The target is a DUF86 domain-containing protein.

Target sequence: MKKDDTVYLRHILDAIAQIELYLQGVSREHFLRTKLLQDGVVRQLEIIGEASRNLSDELRQRHPEVPWSQIISLRNRVIHAYFNVSVEIVWEIAQNDLPVLRSQIKSILTELAGS

Starting minibinder sequence: GLEKEFKELIKEVKKAAKEALKNGEDPEKELDKVYDSAHAKLVQMYQKEQKKNGENGELSDEEIEKFDKMYEEFKEIFEKMEEKVEEKEEEKKQ

Modelled complex:
């Protein structure tokens, strides 16, 4: 691996952890009412997508269980604020998709540390 | 209180943004970094107020409105800074 993929994998984990912190103790109803939190989570999703794009092709090909193309395109979907960004979809991604991604990224980091 | 904490944050933001505009090789990128750091601090302030209401507490409607106003003021400050970057880029073209 020519790039330090470990750096970008850690960026993904840090961004997920930041979203979890932002939403700690926050109900769906309060999230939908709070622009400060919505914009914060959207920003972290953008960071996740950018970090995923910067991973080596080799790493992404070794881990096809991760939906890399969907994660990378997430940036485009969530930053189209004046087209059709849905904060309901942002909430669903944070609650349903990010825990799975976190587990997948941790597993990859463990594999890299063992090699 | 919260209003004092916000005023301190805005002071720090204005200082950092001015330095980024003056000394940055890429002022737009430097302003983004100042924005991201300040945004995270605003969320920390939100979380502190939430925790005062208990682990499962919610902010009242009054508290939410206060944060909405603070966030709008925060965004207006950065809008003005972005306008200054655009003005500098226009002057360079002339």
């Amino acid at each position: 691996m020519k790039k330090d993929d470990t750096v970008y994998l850690r960026h993904i984990l840090d961004a997920i952890a930041q979203i979890e912190l932002y939403l700690q103790g926050v109900s769906r109803e309060h999230f939908l009412r709070t622009k400060l939190l919505q914009d914060g989570v959207v920003r972290q999703l953008e960071i996740i997508g950018e970090a995923s794009r910067n991973l080596s092709d080799e790493l992404r090909q070794r881990h096809p269980e991760v939906p890399w193309s969907q994660i990378i395109s997430l940036r485009n979907r969530v930053i189209h604020a004046y087209f059709n960004v849905s904060v309901e979809i942002v909430w669903e991604i944070a609650q349903n998709d990010l825990p799975v991604l976190r587990s997948q990224i941790k597993s990859i980091l463990t594999e890299l540390a063992g090699s | 209180g919260l209003e004092k904490e916000f005023k301190e944050l805005i002071k720090e933001v204005k200082k950092a943004a001015k330095e980024a505009l003056k000394n940055g090789e890429d002022p737009e990128k430097e302003l983004d970094k100042v924005y991201d750091s300040a945004h995270a601090k605003l969320v920390q302030m939100y979380q502190k107020e939430q925790k005062k209401n208990g682990e499962n507490g919610e902010l009242s409607d009054e508290e939410i409105e206060k944060f909405d106003k603070m966030y709008e003021e925060f965004k207006e400050i950065f809008e003005k800074m972005e306008e200054k970057v655009e003005e500098k880029e226009e002057e360079k073209k002339q």

Every structure and outcome here is a computed prediction, and nothing has been measured in a binding experiment.

## Step 1: D36T+V43L+Q50N+K75L

D36T+V43L+Q50N+K75L is worth a look, because it is predicted to impair binding. On the binder's second helix, Thr36 trades the aspartate's salt bridge with target Arg43 for a hydrogen bond and packing. Leu43 meets the same target residues as the valine (Tyr22, Leu36 and Leu37), and Asn50 still reaches the backbone of target Gln24 and Gly25. On the third helix, position 75 only grazes the target either way.

Elsewhere, binder His39 loses contact with target Gly40, and binder Leu59 loses its backbone hydrogen bond to target His30. The fit may have shifted, but no single replacement can be blamed. The starting design remains the parent sequence.

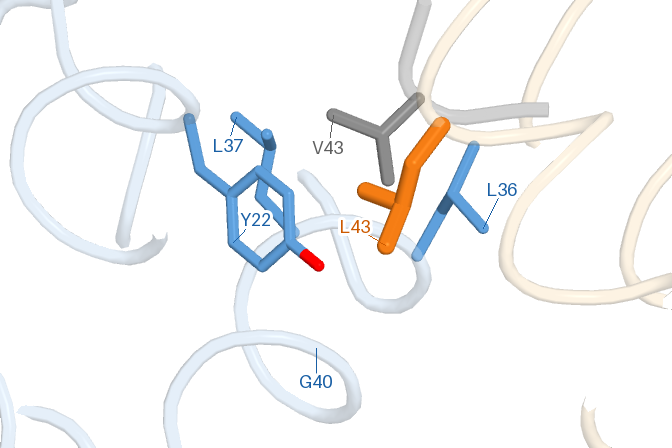
V43L beside target Tyr22, Leu36, Leu37 and Gly40, with the old side chain in gray, the new one in orange and the target's residues in blue. The close-ups each come from a single predicted structure, whose polar contacts are dashed; the discussion ignores those that don't recur across predictions.

## Step 2: L42F+V43I+Y46R+E58V

The short version for L42F+V43I+Y46R+E58V: worse predicted binding. The new side chains keep their predecessors' partners on the target. Phe42 rests on Leu36, Ile43 on Tyr22, Leu36 and Leu37, and the loop residue Val58 on His30. Arg46 lies over target Thr34, Leu36 and Leu37, adding a hydrogen bond to Thr34.

A flexible, charged arginine may cover this leucine patch less well than an aromatic ring does. Binder His39 also loses its hold on target Leu36 and Gly40, so the cause is uncertain. These replacements are dropped.

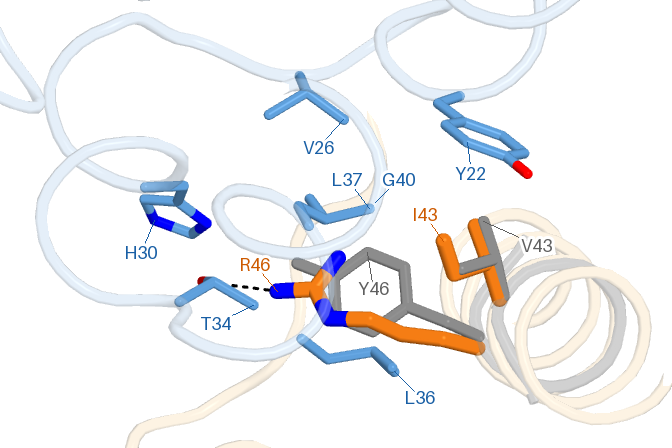
Y46R and V43I, with target residues including Tyr22, Thr34, Leu36 and Leu37.

## Step 3: D36T

D36T in the binder: predicted to be on par with the parent sequence. Thr36 makes only marginal contact with target Arg43, but binder Asp32, one helical turn away, picks up the salt bridge. That handover may explain why removing a charge costs so little. It also suggests that D36T alone does not account for the loss in step 1. Asp36 stays.

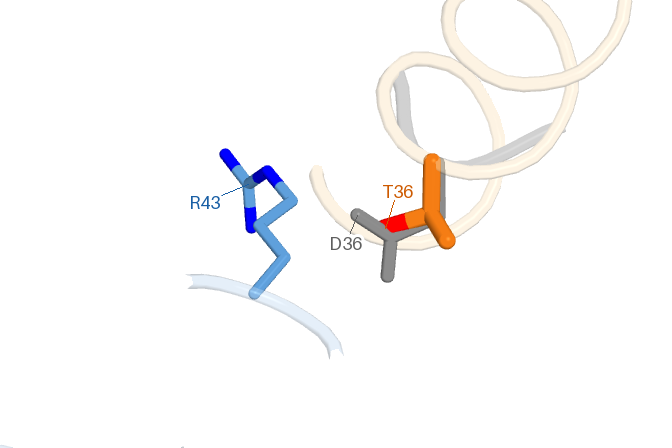
D36T next to target Arg43.

## Step 4: Q44M

Under Q44M, the predicted affinity of this binder moves upward. Gln44, on the second helix, has no consistent partner, whereas Met44 packs against target Leu21. Methionine is about as long as glutamine but nonpolar, which plausibly lets it extend the hydrophobic interface.

Nearby, binder Gln47 moves its hydrogen bond from the backbone of target Leu21 to that of Gln24. Some packing on target Gly40 and Leu37 is lost, but the balance is favorable, and Q44M joins the parent sequence.

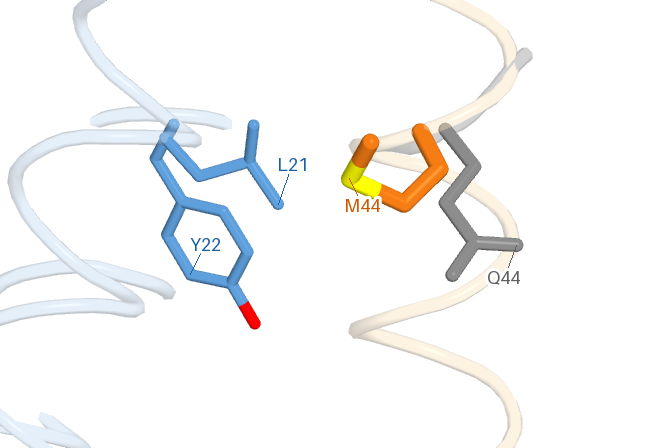
Q44M beside target Leu21 and Tyr22.

## Step 5: H39L+K75R

H39L+K75R deserves a look, because it improves the modelled binding. Binder His39, on the second helix, donates a hydrogen bond to the backbone of target Leu36 and leans on Asp39. Leu39 gives up these contacts and settles against target Gly40 and Arg43. Glycine has no side chain, so it leaves a shallow spot on a helix that a nonpolar group can fill.

Arg75 just reaches target Asp39, where the lysine has no steady contact. Binder Gln47 and Phe67 gain packing on target Tyr22 and Leu36 respectively, and binder Leu59 regains its hydrogen bond to target His30. Leu39 makes the more visible change, but the pair shares the credit, and both are carried forward.

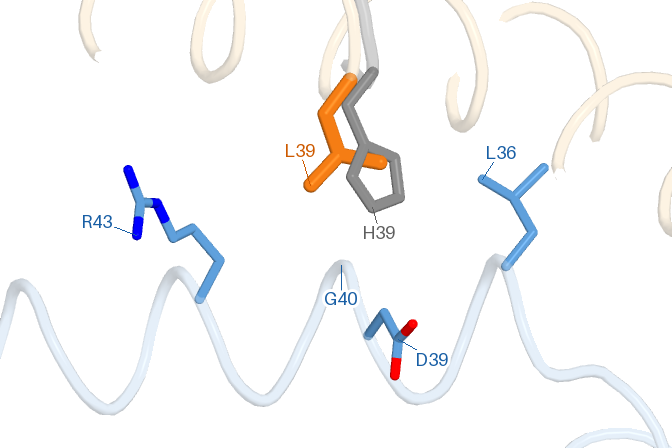
H39L with target Leu36, Asp39, Gly40 and Arg43.

## Step 6: E58D+F67W

For E58D+F67W, the short version is that binding is predicted to weaken. In the parent sequence, the loop residue Glu58 packs and hydrogen-bonds against target Ser27 and His30. The shorter Asp58 keeps the side-chain hydrogen bonds but loses both the packing on Ser27 and the bond to its backbone. The neighboring binder Leu59 also lets go of target His30.

On the third helix, Trp67 meets target Leu36 just as phenylalanine does, so its bulk brings no new partner. Reduced reach in the loop or crowding by the larger ring could outweigh the new contacts that binder Tyr46 makes. Neither replacement is kept.

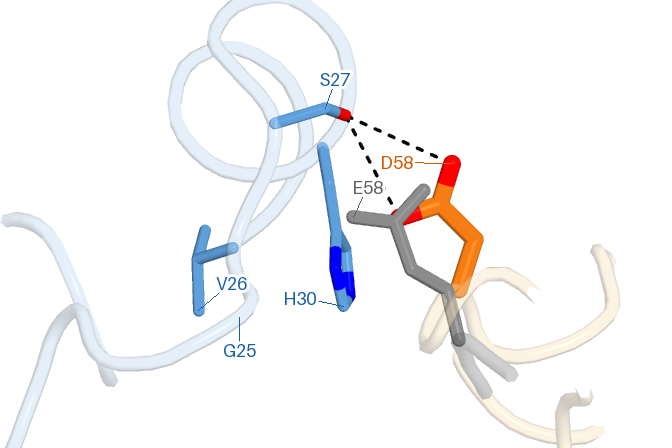
E58D beside target Gly25, Val26, Ser27 and His30.

## Step 7: L39G+Y46K+Y71V+R75Q

L39G+Y46K+Y71V+R75Q in the binder: expected to be a far poorer binder than the parent sequence. The model cannot place this variant reliably, so only the old contacts offer clues. Glycine removes the side chain that covers target Gly40 and Arg43, and it tends to destabilize helices. Lysine puts a charge where Tyr46 covers target Thr34 and Leu37.

Valine cannot reproduce the reach of Tyr71, which lies across target Lys35 and Leu36 and hydrogen-bonds to Asp39. Glutamine at 75 removes a positive charge near that same aspartate. Several supports probably go at once, and the parent sequence stands.

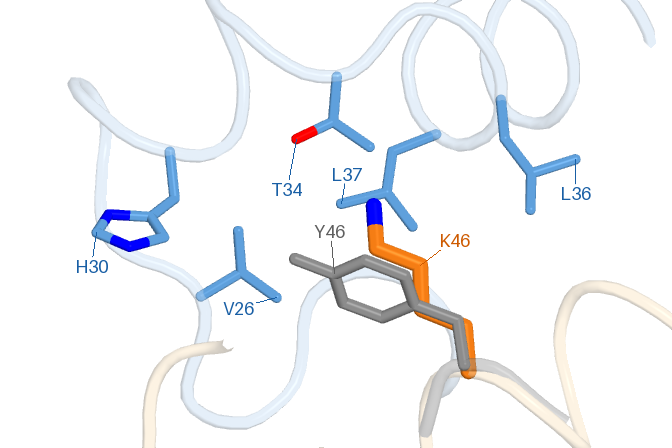
Y46K, with the variant laid onto the earlier design's pose, near target His30, Thr34, Leu36 and Leu37.

## Step 8: L42H+Y46V+E58N+Y71F

With L42H+Y46V+E58N+Y71F, predicted affinity falls steeply. Again no trustworthy binding pose emerges. Histidine brings polar atoms to a position that packs against target Leu36, and valine is much smaller than the tyrosine covering target Thr34 and Leu37. Asparagine shortens and neutralizes the side chain facing target Ser27 and His30.

Phenylalanine keeps the ring at 71 but lacks the hydroxyl that bonds to target Asp39. Any of these could contribute, and all are discarded.

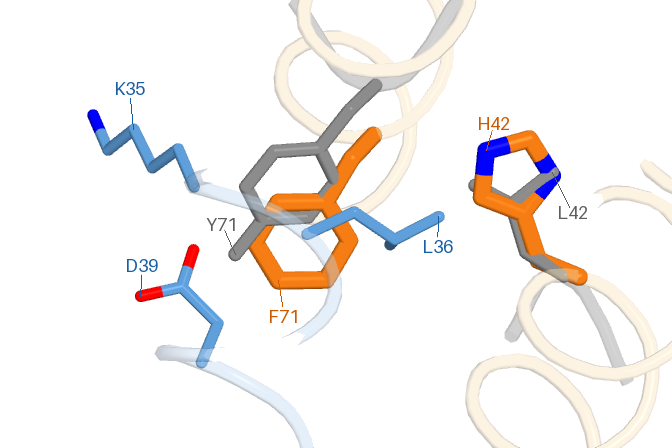
Y71F and L42H near target Lys35, Leu36 and Asp39.

## Step 9: Q50R

Q50R is worth a look, because it leaves predicted binding about where it is. Late in the second helix, Arg50 preserves the glutamine's hydrogen bond to the backbone of target Gln24 and adds packing on Gly25. Either side chain can donate to a backbone carbonyl, which may explain the tolerance.

Binder Gln47 and Ile64 gain contacts with target Leu21 and Arg33 respectively, while binder Glu58 loses target Ser27. Gains and losses appear to cancel, and Gln50 stays.

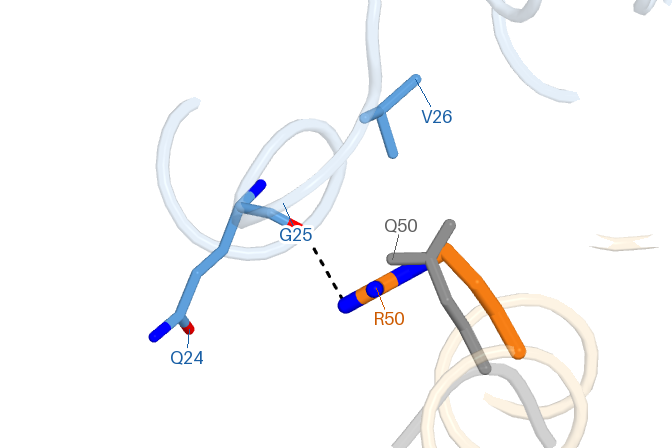
Q50R beside target Gln24, Gly25 and Val26.

## Step 10: V43L+Q47T+I64W+D68L

The short version for V43L+Q47T+I64W+D68L: much worse modelled binding. The prediction settles on no dependable complex. In the parent sequence, Val43 fits against target Tyr22 and Leu36, and Gln47 reaches the backbone of target Tyr22 and Gln24. Leucine may crowd the first site, and threonine is probably too short for the second.

On the third helix, tryptophan adds considerable bulk where Ile64 meets target His30 and Thr34. Leucine at 68 removes a negative charge near target Arg33 and Lys35, although that contact is faint. The causes cannot be separated, and the parent sequence is unchanged.

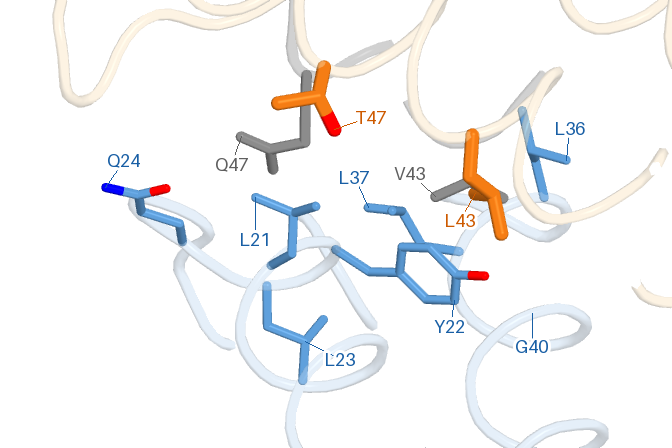
V43L and Q47T, with target residues including Leu21, Tyr22, Gln24 and Leu36.

## Step 11: D32E+L42F+Y71H+K92L

D32E+L42F+Y71H+K92L in the binder: predicted to be a better binder than the parent sequence. Asp32, on the second helix, has no steady contact in this background. Glu32, longer by a methylene group, packs against target Arg43 and forms a salt bridge with it. Phe42 takes over the leucine's place on target Leu36.

His71 no longer packs against target Asp39, but it keeps the hydrogen bond to it, along with the packing on target Lys35 and Leu36. Position 92 stays clear of the target. The new salt bridge is an appealing explanation, though nothing isolates it. L42F also appears in the variant dropped in step 2, a reminder that a group's outcome is no verdict on each member. All four replacements enter the parent sequence.

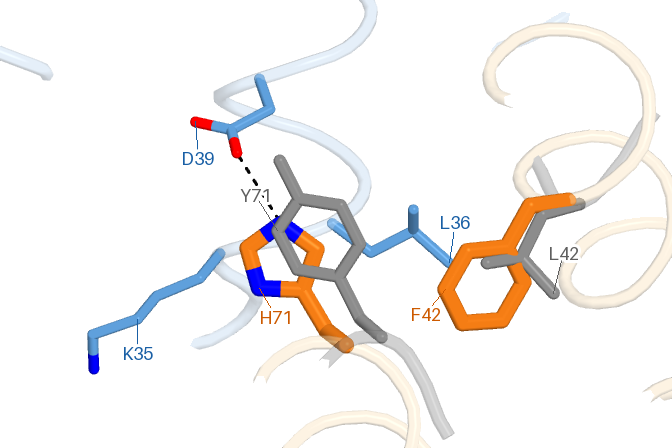
Y71H and L42F beside target Lys35, Leu36 and Asp39.

## Step 12: Y46S

Under Y46S, the computed affinity moves downward. The tyrosine ring packs against target Thr34 and Leu37, whereas serine only brushes target Leu36 and Leu37. Binder Gln50 gains contacts with target Gly25 and His30, while binder Glu58 loses part of its grip on target Ser27 and His30.

As a lone replacement, this is direct evidence that Tyr46 matters in the model, probably because its broad ring covers a nonpolar patch. That reading also fits the arginine, lysine and valine variants. Tyr46 is retained.

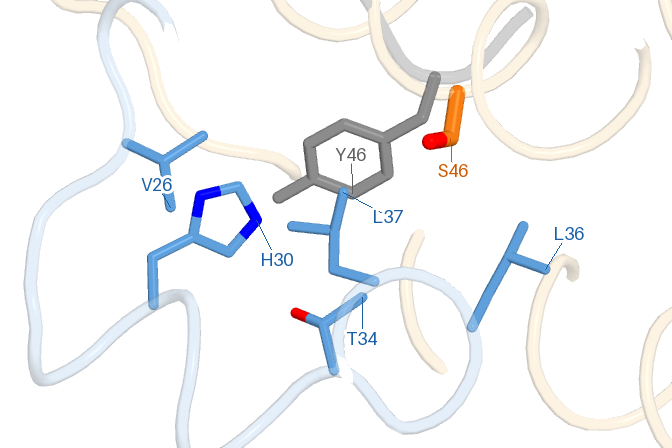
Y46S near target His30, Thr34, Leu36 and Leu37.

## Step 13: Q47L+E90A

Q47L+E90A merits a look, because it is expected to weaken binding. Leu47 packs against target Leu21 and Tyr22 but cannot make the glutamine's hydrogen bonds to the backbone of target Tyr22 and Gln24. Binder Met44 also loses its packing on target Tyr22. New contacts from binder Glu82 to target Ile79 and His80 do not compensate.

Position 90, on the third helix, does not engage the target, so the lost hydrogen bonds are the likelier cause. A nonpolar side chain appears to suit position 44 better than this neighbor, which faces exposed backbone. Both replacements are dropped.

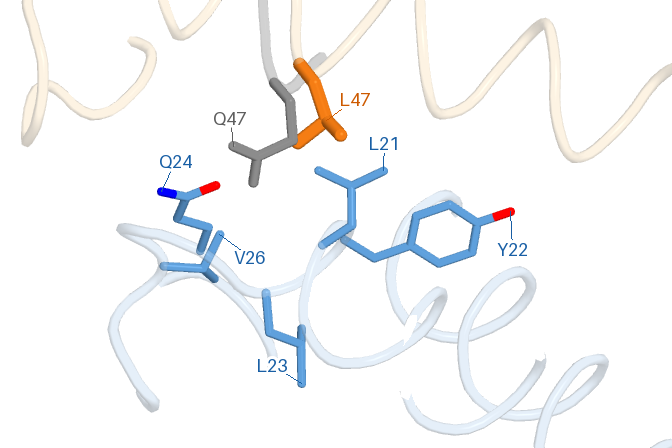
Q47L with target residues including Leu21, Tyr22 and Gln24.

## Step 14: E32W+Y46T+Q50S+E58H

In short, E32W+Y46T+Q50S+E58H is predicted to bind far more weakly. Trp32 spreads over target Arg43, Arg77 and Ile79 but forfeits the salt bridge. Thr46 touches target Leu36 in place of Thr34 and Leu37, and Ser50 no longer reaches the target loop. His58 packs against target Val26, Ser27 and His30 without the glutamate's hydrogen bonds.

Binder Tyr35 and Arg75 also find target Ile79, but these peripheral gains seem a poor exchange for the polar contacts and the tyrosine ring. The parent sequence stands.

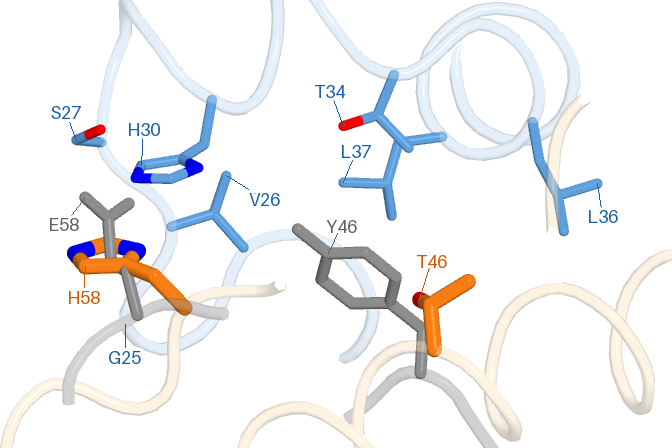
E58H and Y46T, with target residues including Ser27, His30, Thr34 and Leu37.

## Step 15: L39K+I64R

L39K+I64R in the binder: expected to be much poorer than the parent sequence. Lys39 leaves target Gly40 and Arg43 and lies against target Asp39 without forming a salt bridge. Arg64 gives up the isoleucine's packing on target His30 and moves against Arg33 and Thr34. It bonds to the backbone of Arg33 but sits close to that residue's positive charge.

Each replacement trades a nonpolar contact for a cation near a target arginine, so repulsion and lost packing may both contribute. Neither is kept.

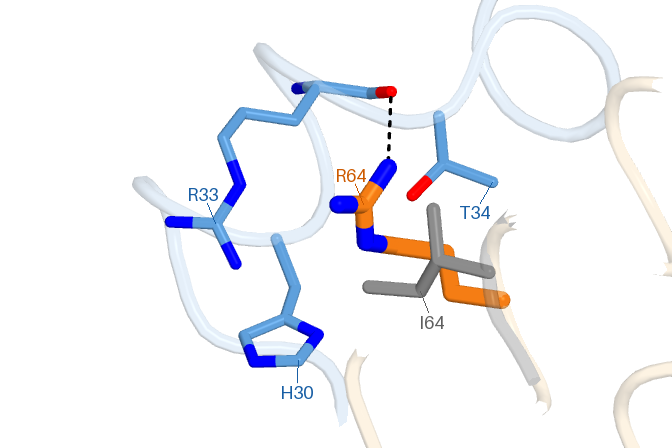
I64R beside target His30, Arg33 and Thr34.

## Step 16: A40I+D61W

Under A40I+D61W, predicted affinity stays roughly level. On the second helix, Ile40 packs against target Gln18, which alanine scarcely reaches. Early in the third helix, Trp61 replaces the aspartate's salt bridge to target Arg33 with packing across target Glu29, His30 and Arg33. The added surface may simply offset the lost charge pair, and the parent sequence is retained.

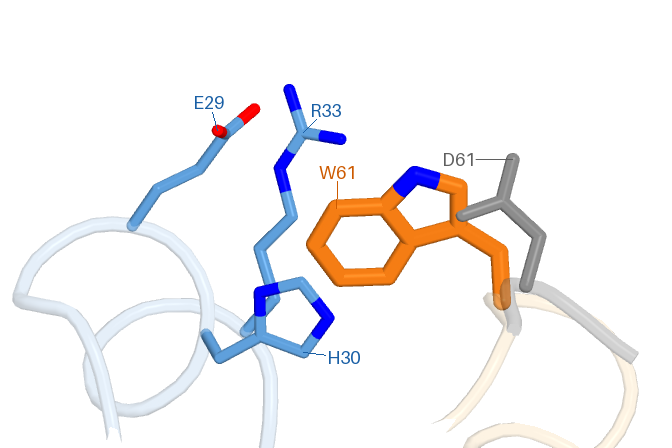
D61W beside target Glu29, His30 and Arg33.

## The resulting design

The best design comes from step 11 and carries D32E+H39L+L42F+Q44M+Y71H+K75R+K92L. It is predicted to bind far better than the starting design, with a confidently modelled interface.

Final sequence: GLEKEFKELIKEVKKAAKEALKNGEDPEKELEKVYDSALAKFVMMYQKEQKKNGENGELSDEEIEKFDKMHEEFREIFEKMEEKVEEKEEELKQ

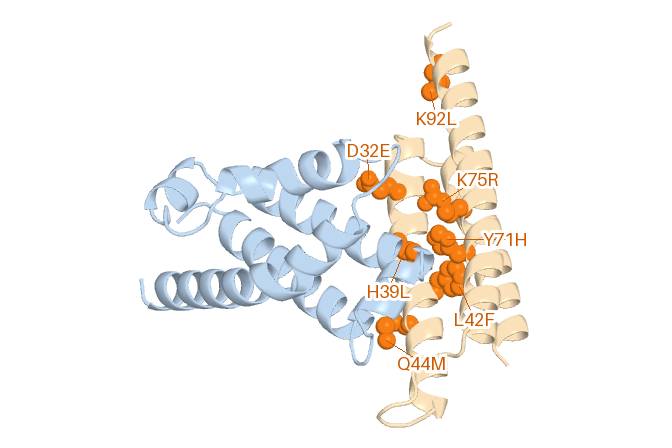
The whole final complex, with the target in pale blue, the binder in pale orange and the side chains that differ from the start as orange spheres.

## What this target wants

The predictions favor a nonpolar center over target Tyr22, Leu36, Leu37 and Gly40, supplied by binder Leu39, Phe42, Val43, Met44, Tyr46 and Phe67, with Ile64 against target His30. The clearest evidence is for methionine at 44 and the large ring at 46, each tested alone.

Around that center, they favor complementary charges. Binder Glu32 and Asp36 pair with target Arg43, and binder Asp61 with target Arg33. Target Asp39 takes a salt bridge from binder Arg75 and a hydrogen bond from binder position 71, where histidine or tyrosine serves. The target loop from Gln24 to Ser27 appears to suit long polar side chains: glutamine at binder position 47, glutamine or arginine at 50, and glutamate at 58.

The predictions disfavor shrinking Tyr46, stripping hydrogen-bonding groups from binder positions 47 and 58, and placing positive charges at binder positions 39 and 64, although the last two lessons rest on combined replacements. Individual salt bridges at the rim look more negotiable, provided another contact takes their place.